# Reshaping a nanobody's grip on a DUF4242 protein

The target is a DUF4242 domain-containing protein from Gammaproteobacteria, possibly one domain of it: MYVAIRHEISDSNAFWEKASSFVIPPDIKLLYSFPNQDGAKGNCLWEAESVAAVKKFVEGNLGQFSINEYYEVNPNNSIGIQ

The starting binder is a nanobody: QVQLQESGGGLVQAGGSLRLSCTYSGQIFHIVKLGWFRQAPGKERETVATILVYATGTQYADAVKGRFTISRDNAKDTVYLEMNSLKPEDTAVYYCASKLFGSRTPEWDNWGQGTQVTVSS

Structure prediction before any mutation:
Amino acid sequence: MYVAIRHEISDSNAFWEKASSFVIPPDIKLLYSFPNQDGAKGNCLWEAESVAAVKKFVEGNLGQFSINEYYEVNPNNSIGIQ
Amino acid sequence: QVQLQESGGGLVQAGGSLRLSCTYSGQIFHIVKLGWFRQAPGKERETVATILVYATGTQYADAVKGRFTISRDNAKDTVYLEMNSLKPEDTAVYYCASKLFGSRTPEWDNWGQGTQVTVSS
């Protein structure tokens, strides 16, 4: 399944420093990342078995630097994903 | 894949200045951090400076603070290391590296071939 995330990033330097150093576990896969120009906002697309698996990882590593909204993507009505 | 190419190394007298450049190409939109590293003969490779791609943060090794500056030019896909007040102990091969977002390892993902910097006394 696919999980989209909208990030509102409160500490851009801390968020992106942590994002540069974390190790993604084998049960989730980052497909796309769409940061804005100043790094205070971002959107991501993940492939995973559940929203909970993605949320656990992202909140555990980045949740103190951002407010994150998670939702399951409908691939059948999406353009650009397999 | 990201390809990295360093340039700007050479021989310089102590107290002099050099500017290193590193151009990056390929799938560069995955780069989250860029860095300069150096390795002197018989020593382990060490971090010199790093810069975030999606924010403003930079970090420097203590030995180079106040003398070296890392910067980026996004229009040219280039990261720079401005080296001032050079000392003989700055003599090393300097490497550019990139860290990719979504990596499954803690290591830096891609490395250039290196450029020699030699500081004479």

Residues are numbered sequentially along each chain, not by an antibody scheme. All structures and outcomes here are computed, not measured.

The nanobody's CDR1 and CDR2 loops cover a target helix. Binder Val32, Leu52, Tyr54 and Ala55 surround target Trp16, binder Lys33 forms a salt bridge with Glu17, and binder Thr56 and Gly57 hydrogen-bond to Asn13. In CDR3, Phe101 lies between that helix and the target's strands, while Ser103, Arg104 and Pro106 meet the target loop around Ile24.

Each trial applies swaps to the template, the best design so far. Swapped residues are always the binder's, and the partners they contact are the target's.

## Trial 1: Ala55Asn/Gly57Gln

Ala55Asn/Gly57Gln is expected to hurt, and the template stays. In CDR2, Ala55 nestles against Ser12, Asn13 and Trp16, and Gly57's backbone bonds to Asn13. The variant cannot be placed reliably, perhaps because larger side chains crowd this close approach.

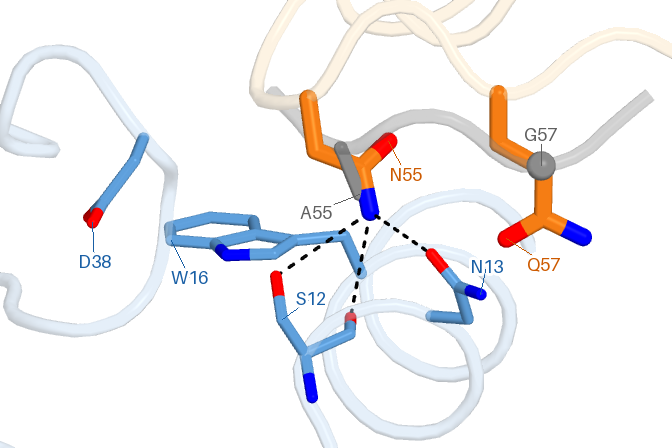
Ala55Asn/Gly57Gln near target Ser12, Asn13 and Trp16, with old side chains gray, new ones orange and target residues blue. Each close-up shows one of several predicted models, with close polar atoms joined by dashes; the text goes by what most predictions agree on, which may be fewer bonds.

## Trial 2: Gly57Leu/Ser103Gly

With Gly57Leu/Ser103Gly, predicted affinity falls, so neither swap is kept. The original residues bond backbone atoms to Asn13 and Ile24 respectively, and the variant's position is uncertain. Glycine allows backbone shapes that leucine resists, which may matter at 57.

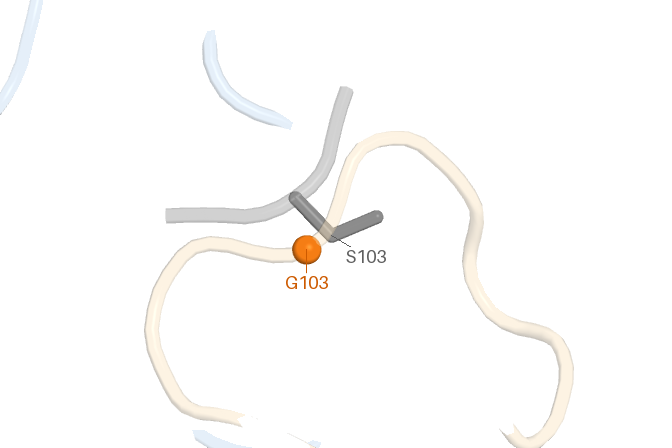
Ser103Gly, with no target residue near enough to be drawn.

## Trial 3: Val32Ser/Gln59Lys

Val32Ser/Gln59Lys leaves predicted affinity about level and is not adopted. Ser32 in CDR1 still touches Ser20 but gives up valine's packing on Trp16. Lys59 in CDR2 turns a glancing contact with Glu17 into a salt bridge. Loss and gain may cancel.

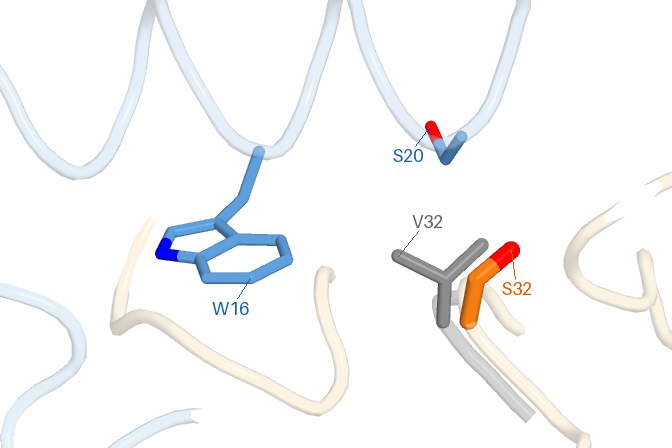
Val32Ser beside target Trp16 and Ser20.

## Trial 4: Tyr54Phe/Ser103Gly

Predicted binding is essentially unchanged by Tyr54Phe/Ser103Gly, and the template stands. Phe54 packs on Trp16 and Pro35 as tyrosine does, so the hydroxyl seems dispensable. Gly103 loses the backbone bond to Ile24. Its apparent tolerance here points to Gly57Leu as the problem in trial 2.

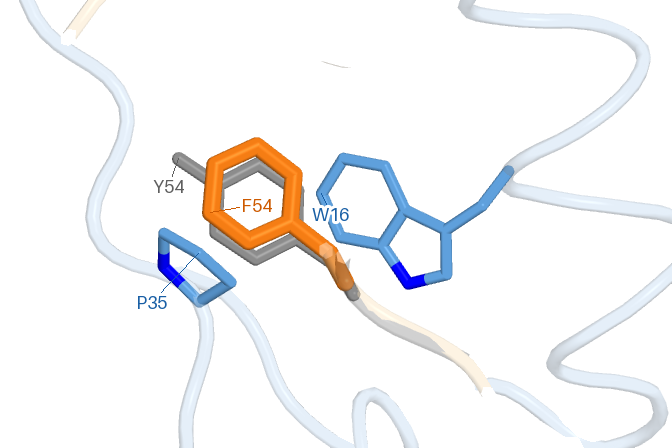
Tyr54Phe beside target Trp16 and Pro35.

## Trial 5: Lys33Thr/Ser103Leu

Lys33Thr/Ser103Leu is expected to reduce affinity and is dropped. No dependable binding geometry emerges. Short, neutral threonine cannot reproduce Lys33's salt bridge to Glu17, a plausible cause, though the residue bonded to Ile24 changes too.

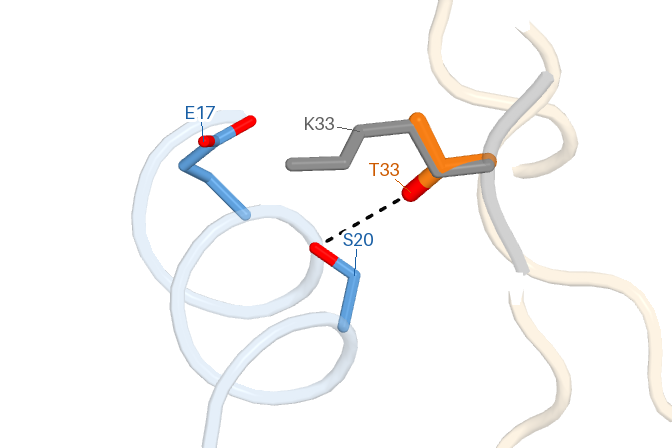
Lys33Thr beside target Glu17 and Ser20.

## Trial 6: Phe29Ser/Phe101Ile

Predicted affinity rises sharply with Phe29Ser/Phe101Ile, which becomes the template. Position 29 in CDR1 has no persistent target contact before or after. Phe101 touches Trp16, Ala19, Phe22, Leu30 and Ser33, whereas Ile101 packs only on Ala19, and binder Arg104 now rests against Ile24. A smaller side chain may let CDR3 settle better, but the swaps' effects cannot be separated.

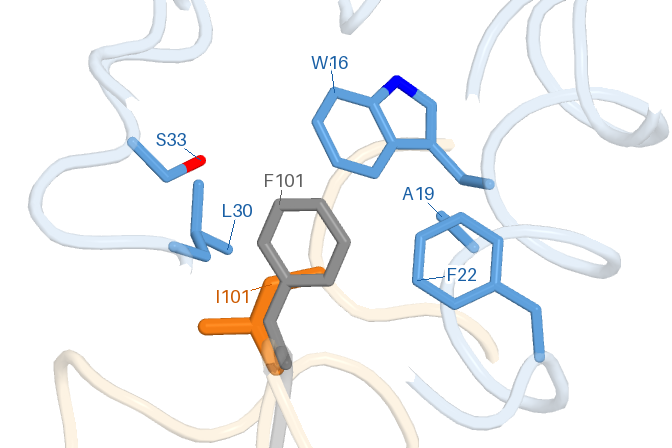
Phe101Ile among target Trp16, Ala19, Phe22, Leu30 and Ser33.

## Trial 7: Val32Ile/Ser103Leu

Val32Ile/Ser103Leu is expected to enhance affinity, and both swaps carry forward. In this template Val32 reaches only Ser20, while the longer isoleucine also covers Trp16 and Ala19. Leu103 merely grazes the target, and the backbone-to-backbone bond with Ile24 passes to binder Arg104. Binder Lys99 gains a bond to Ser20's backbone and Pro106 picks up Ser21, so both loops may contribute.

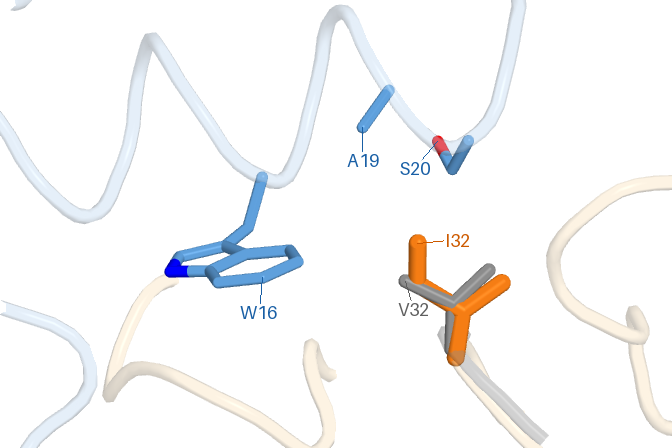
Val32Ile beside target Trp16, Ala19 and Ser20.

## Trial 8: Ile101Leu/Pro106Val

For Ile101Leu/Pro106Val, predicted binding is weaker, and the template holds. Ile101, now modelled against Leu30, gives way to a leucine with the same partner. Pro106 spans Ser21, Phe22 and Val23, but valine keeps only Val23, and Arg104 loses its backbone pairing with Ile24. Proline's rigid ring may brace CDR3.

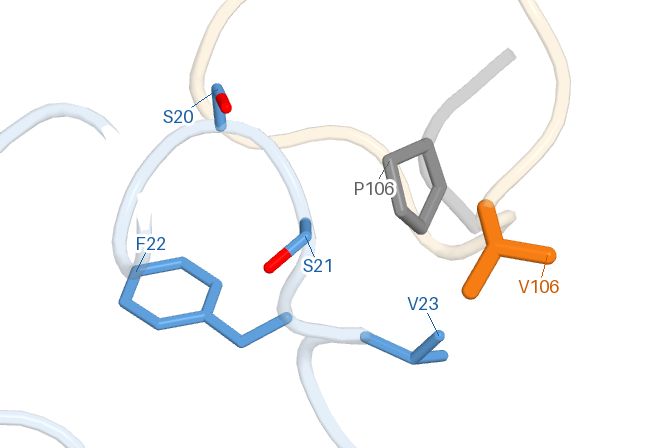
Pro106Val beside target Ser21, Phe22 and Val23.

## Trial 9: Lys99Arg/Pro106Leu

Lys99Arg/Pro106Leu is expected to hurt greatly and is discarded. Arg99 in CDR3 keeps lysine's bond to Ser20's backbone and adds one to Phe22's. Leu106, however, retains only Val23, and the Ile24 backbone pairing shifts from Arg104 to Leu103. The added bond may not repay a rearranged loop.

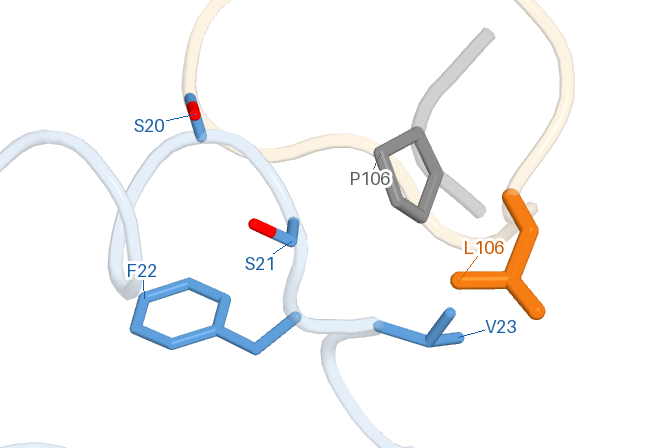
Pro106Leu beside target Ser21, Phe22 and Val23.

## Trial 10: Tyr54Arg/Thr56Ser

Tyr54Arg/Thr56Ser is expected to help, making it the new template. Arg54 preserves the packing on Trp16 and Pro35 and adds a hydrogen bond to Ser33 on a target strand. Its long stem and polar tip seem to suit this mixed surface. Ser56 keeps threonine's backbone bond to Asn13, and its share of the gain is unknown.

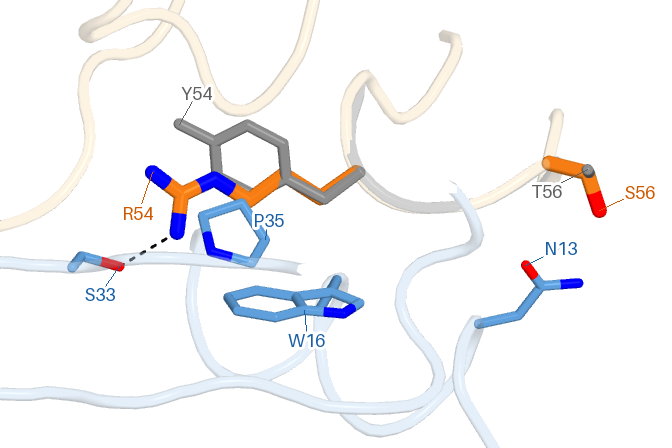
Tyr54Arg/Thr56Ser near target Asn13, Trp16, Ser33 and Pro35.

## Trial 11: Arg54His/Gly57Pro

Under Arg54His/Gly57Pro, predicted affinity falls steeply, so the template remains. His54 packs like arginine but misses Ser33. Pro57, which has no backbone NH, touches Asn13 without bonding to it. Binder Leu52 and Ala55 also shed contacts, suggesting a distorted CDR2.

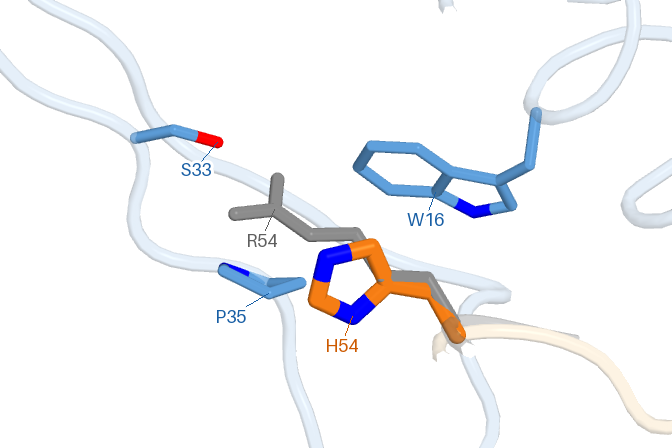
Arg54His beside target Trp16, Ser33 and Pro35.

## Trial 12: Ser56Asp/Pro106Met

Ser56Asp/Pro106Met is expected to reduce affinity and is set aside. Asp56 adds side-chain bonding to Asn13 alongside the backbone bond. Met106 loses Ser21 and Phe22, and Arg104's backbone pairing with Ile24 disappears. This pattern accompanies every replacement of Pro106 tried, which implicates the lost proline.

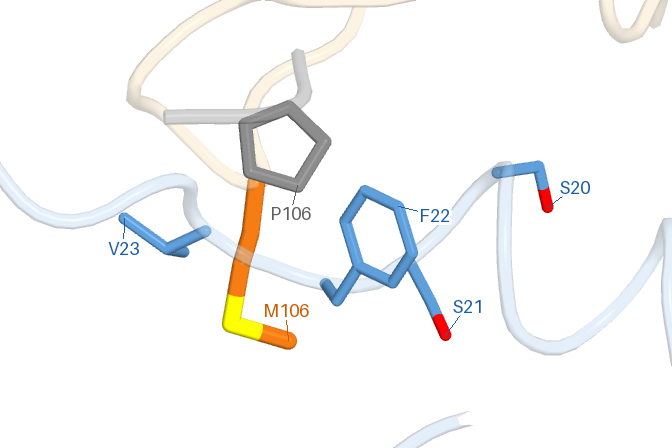
Pro106Met beside target Ser21, Phe22 and Val23.

## Trial 13: Ile101Tyr/Gly102Met

Predicted binding is much weaker with Ile101Tyr/Gly102Met, and neither swap stays. Tyr101 regains the broad contacts of the original phenylalanine, and Met102 packs on Leu30, which glycine only brushes. Yet Arg104 loses its packing and backbone pairing with Ile24, and Pro106 leaves Phe22. The extra bulk may wedge CDR3 away from the target loop.

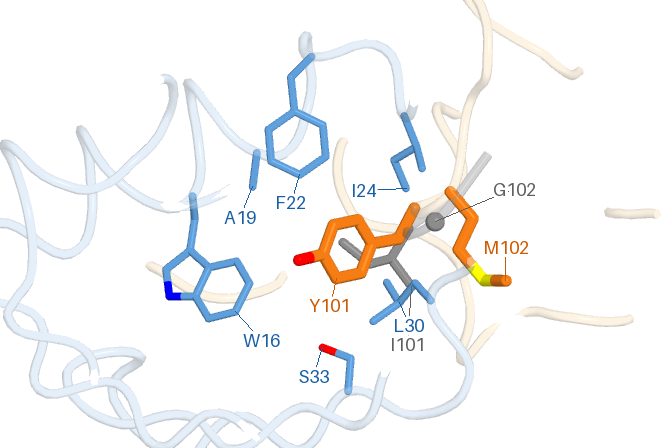
Ile101Tyr/Gly102Met among target Trp16, Phe22, Ile24 and Leu30.

## Trial 14: Leu52Lys/Ser56His

Leu52Lys/Ser56His lowers predicted affinity markedly and is not kept. The model finds no convincing placement. Leu52 in CDR2 lies against Asn13, Trp16 and Glu17, where partly burying a charge could be costly. Histidine might also crowd the backbone bond from position 56 to Asn13.

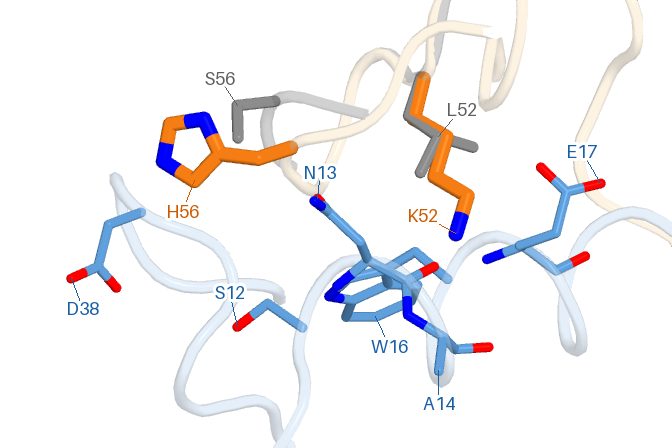
Leu52Lys/Ser56His laid onto the template's pose, near target Asn13, Trp16 and Glu17.

## Trial 15: Arg54Lys/Arg104Pro

Arg54Lys/Arg104Pro brings a large fall in predicted affinity, leaving the template in place. Lys54 keeps the charge and packing but not the Ser33 bond. Arg104 bonds to the backbone of Ile24 and Pro25 and packs on Ile24 and Pro26, whereas Pro104 only skims Val23. Pro106 loses its contacts too, so CDR3 appears to release the target loop.

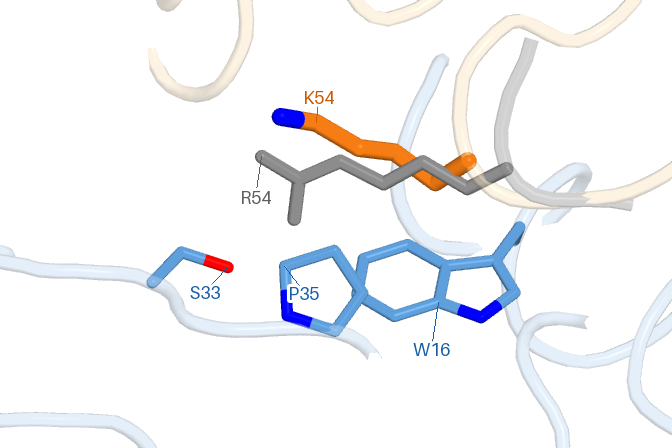
Arg54Lys beside target Trp16, Ser33 and Pro35.

## Trial 16: Arg54Tyr/Lys99Arg

Arg54Tyr/Lys99Arg is expected to hurt badly and is not adopted. Tyr54 keeps the packing but forfeits the Ser33 bond. Arg99 again reaches Phe22's backbone, while Arg104 loses its bonds to Ile24. With Pro106 intact this time, Arg99 itself may be unsettling the loop.

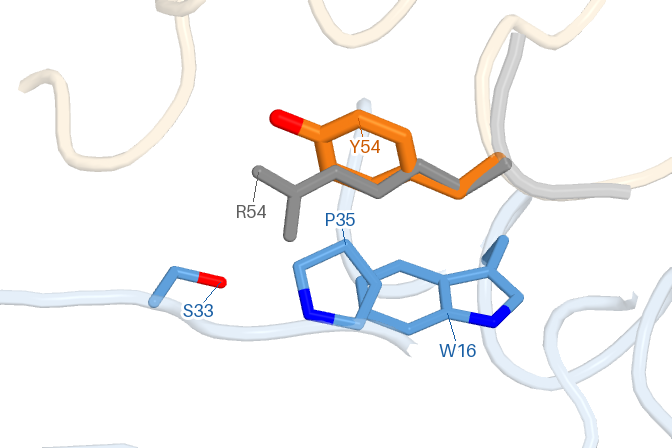
Arg54Tyr beside target Trp16, Ser33 and Pro35.

## The resulting design

The best design comes from trial 10 and carries Phe29Ser/Val32Ile/Tyr54Arg/Thr56Ser/Phe101Ile/Ser103Leu. Its interface is confidently modelled, and its predicted binding is far stronger than the start's.

Its sequence is: QVQLQESGGGLVQAGGSLRLSCTYSGQISHIIKLGWFRQAPGKERETVATILVRASGTQYADAVKGRFTISRDNAKDTVYLEMNSLKPEDTAVYYCASKLIGLRTPEWDNWGQGTQVTVSS

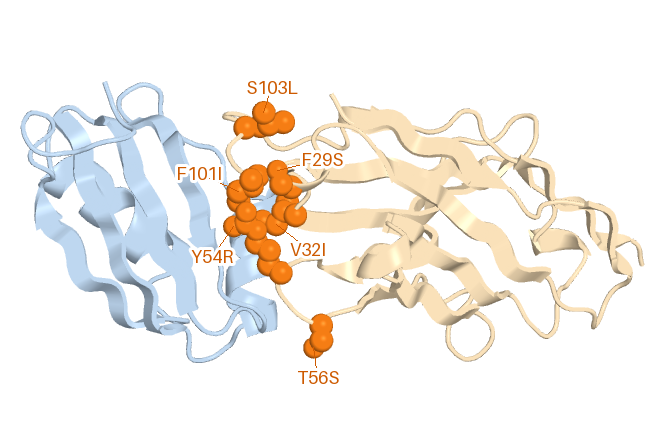
The final complex, target pale blue and binder pale orange, with side chains that differ from the start as orange spheres.

## What this target wants

Because swaps come in pairs, these preferences are inferences. Along the target helix, the predictions favor hydrophobic binder residues Ile32 and Leu52, a positive Lys33 facing Glu17, and a compact Ala55, Ser56 and Gly57 beside Asn13. At 54 they favor arginine, which packs on Trp16 and Pro35 while bonding to Ser33.

In CDR3 they favor Lys99 bonded to Ser20, a medium-sized Ile101 beside Gly102, Arg104 gripping the backbone at Ile24 and Pro25, and Pro106 lying across Ser21 to Val23. Position 103 appears permissive.

The predictions argue against replacing Gly57 or Pro106, adding bulk at 101 and 102, and placing charge at 52, arginine at 99 or proline at 104. They disfavor extra contacts that come at the cost of Arg104's hold on the target loop.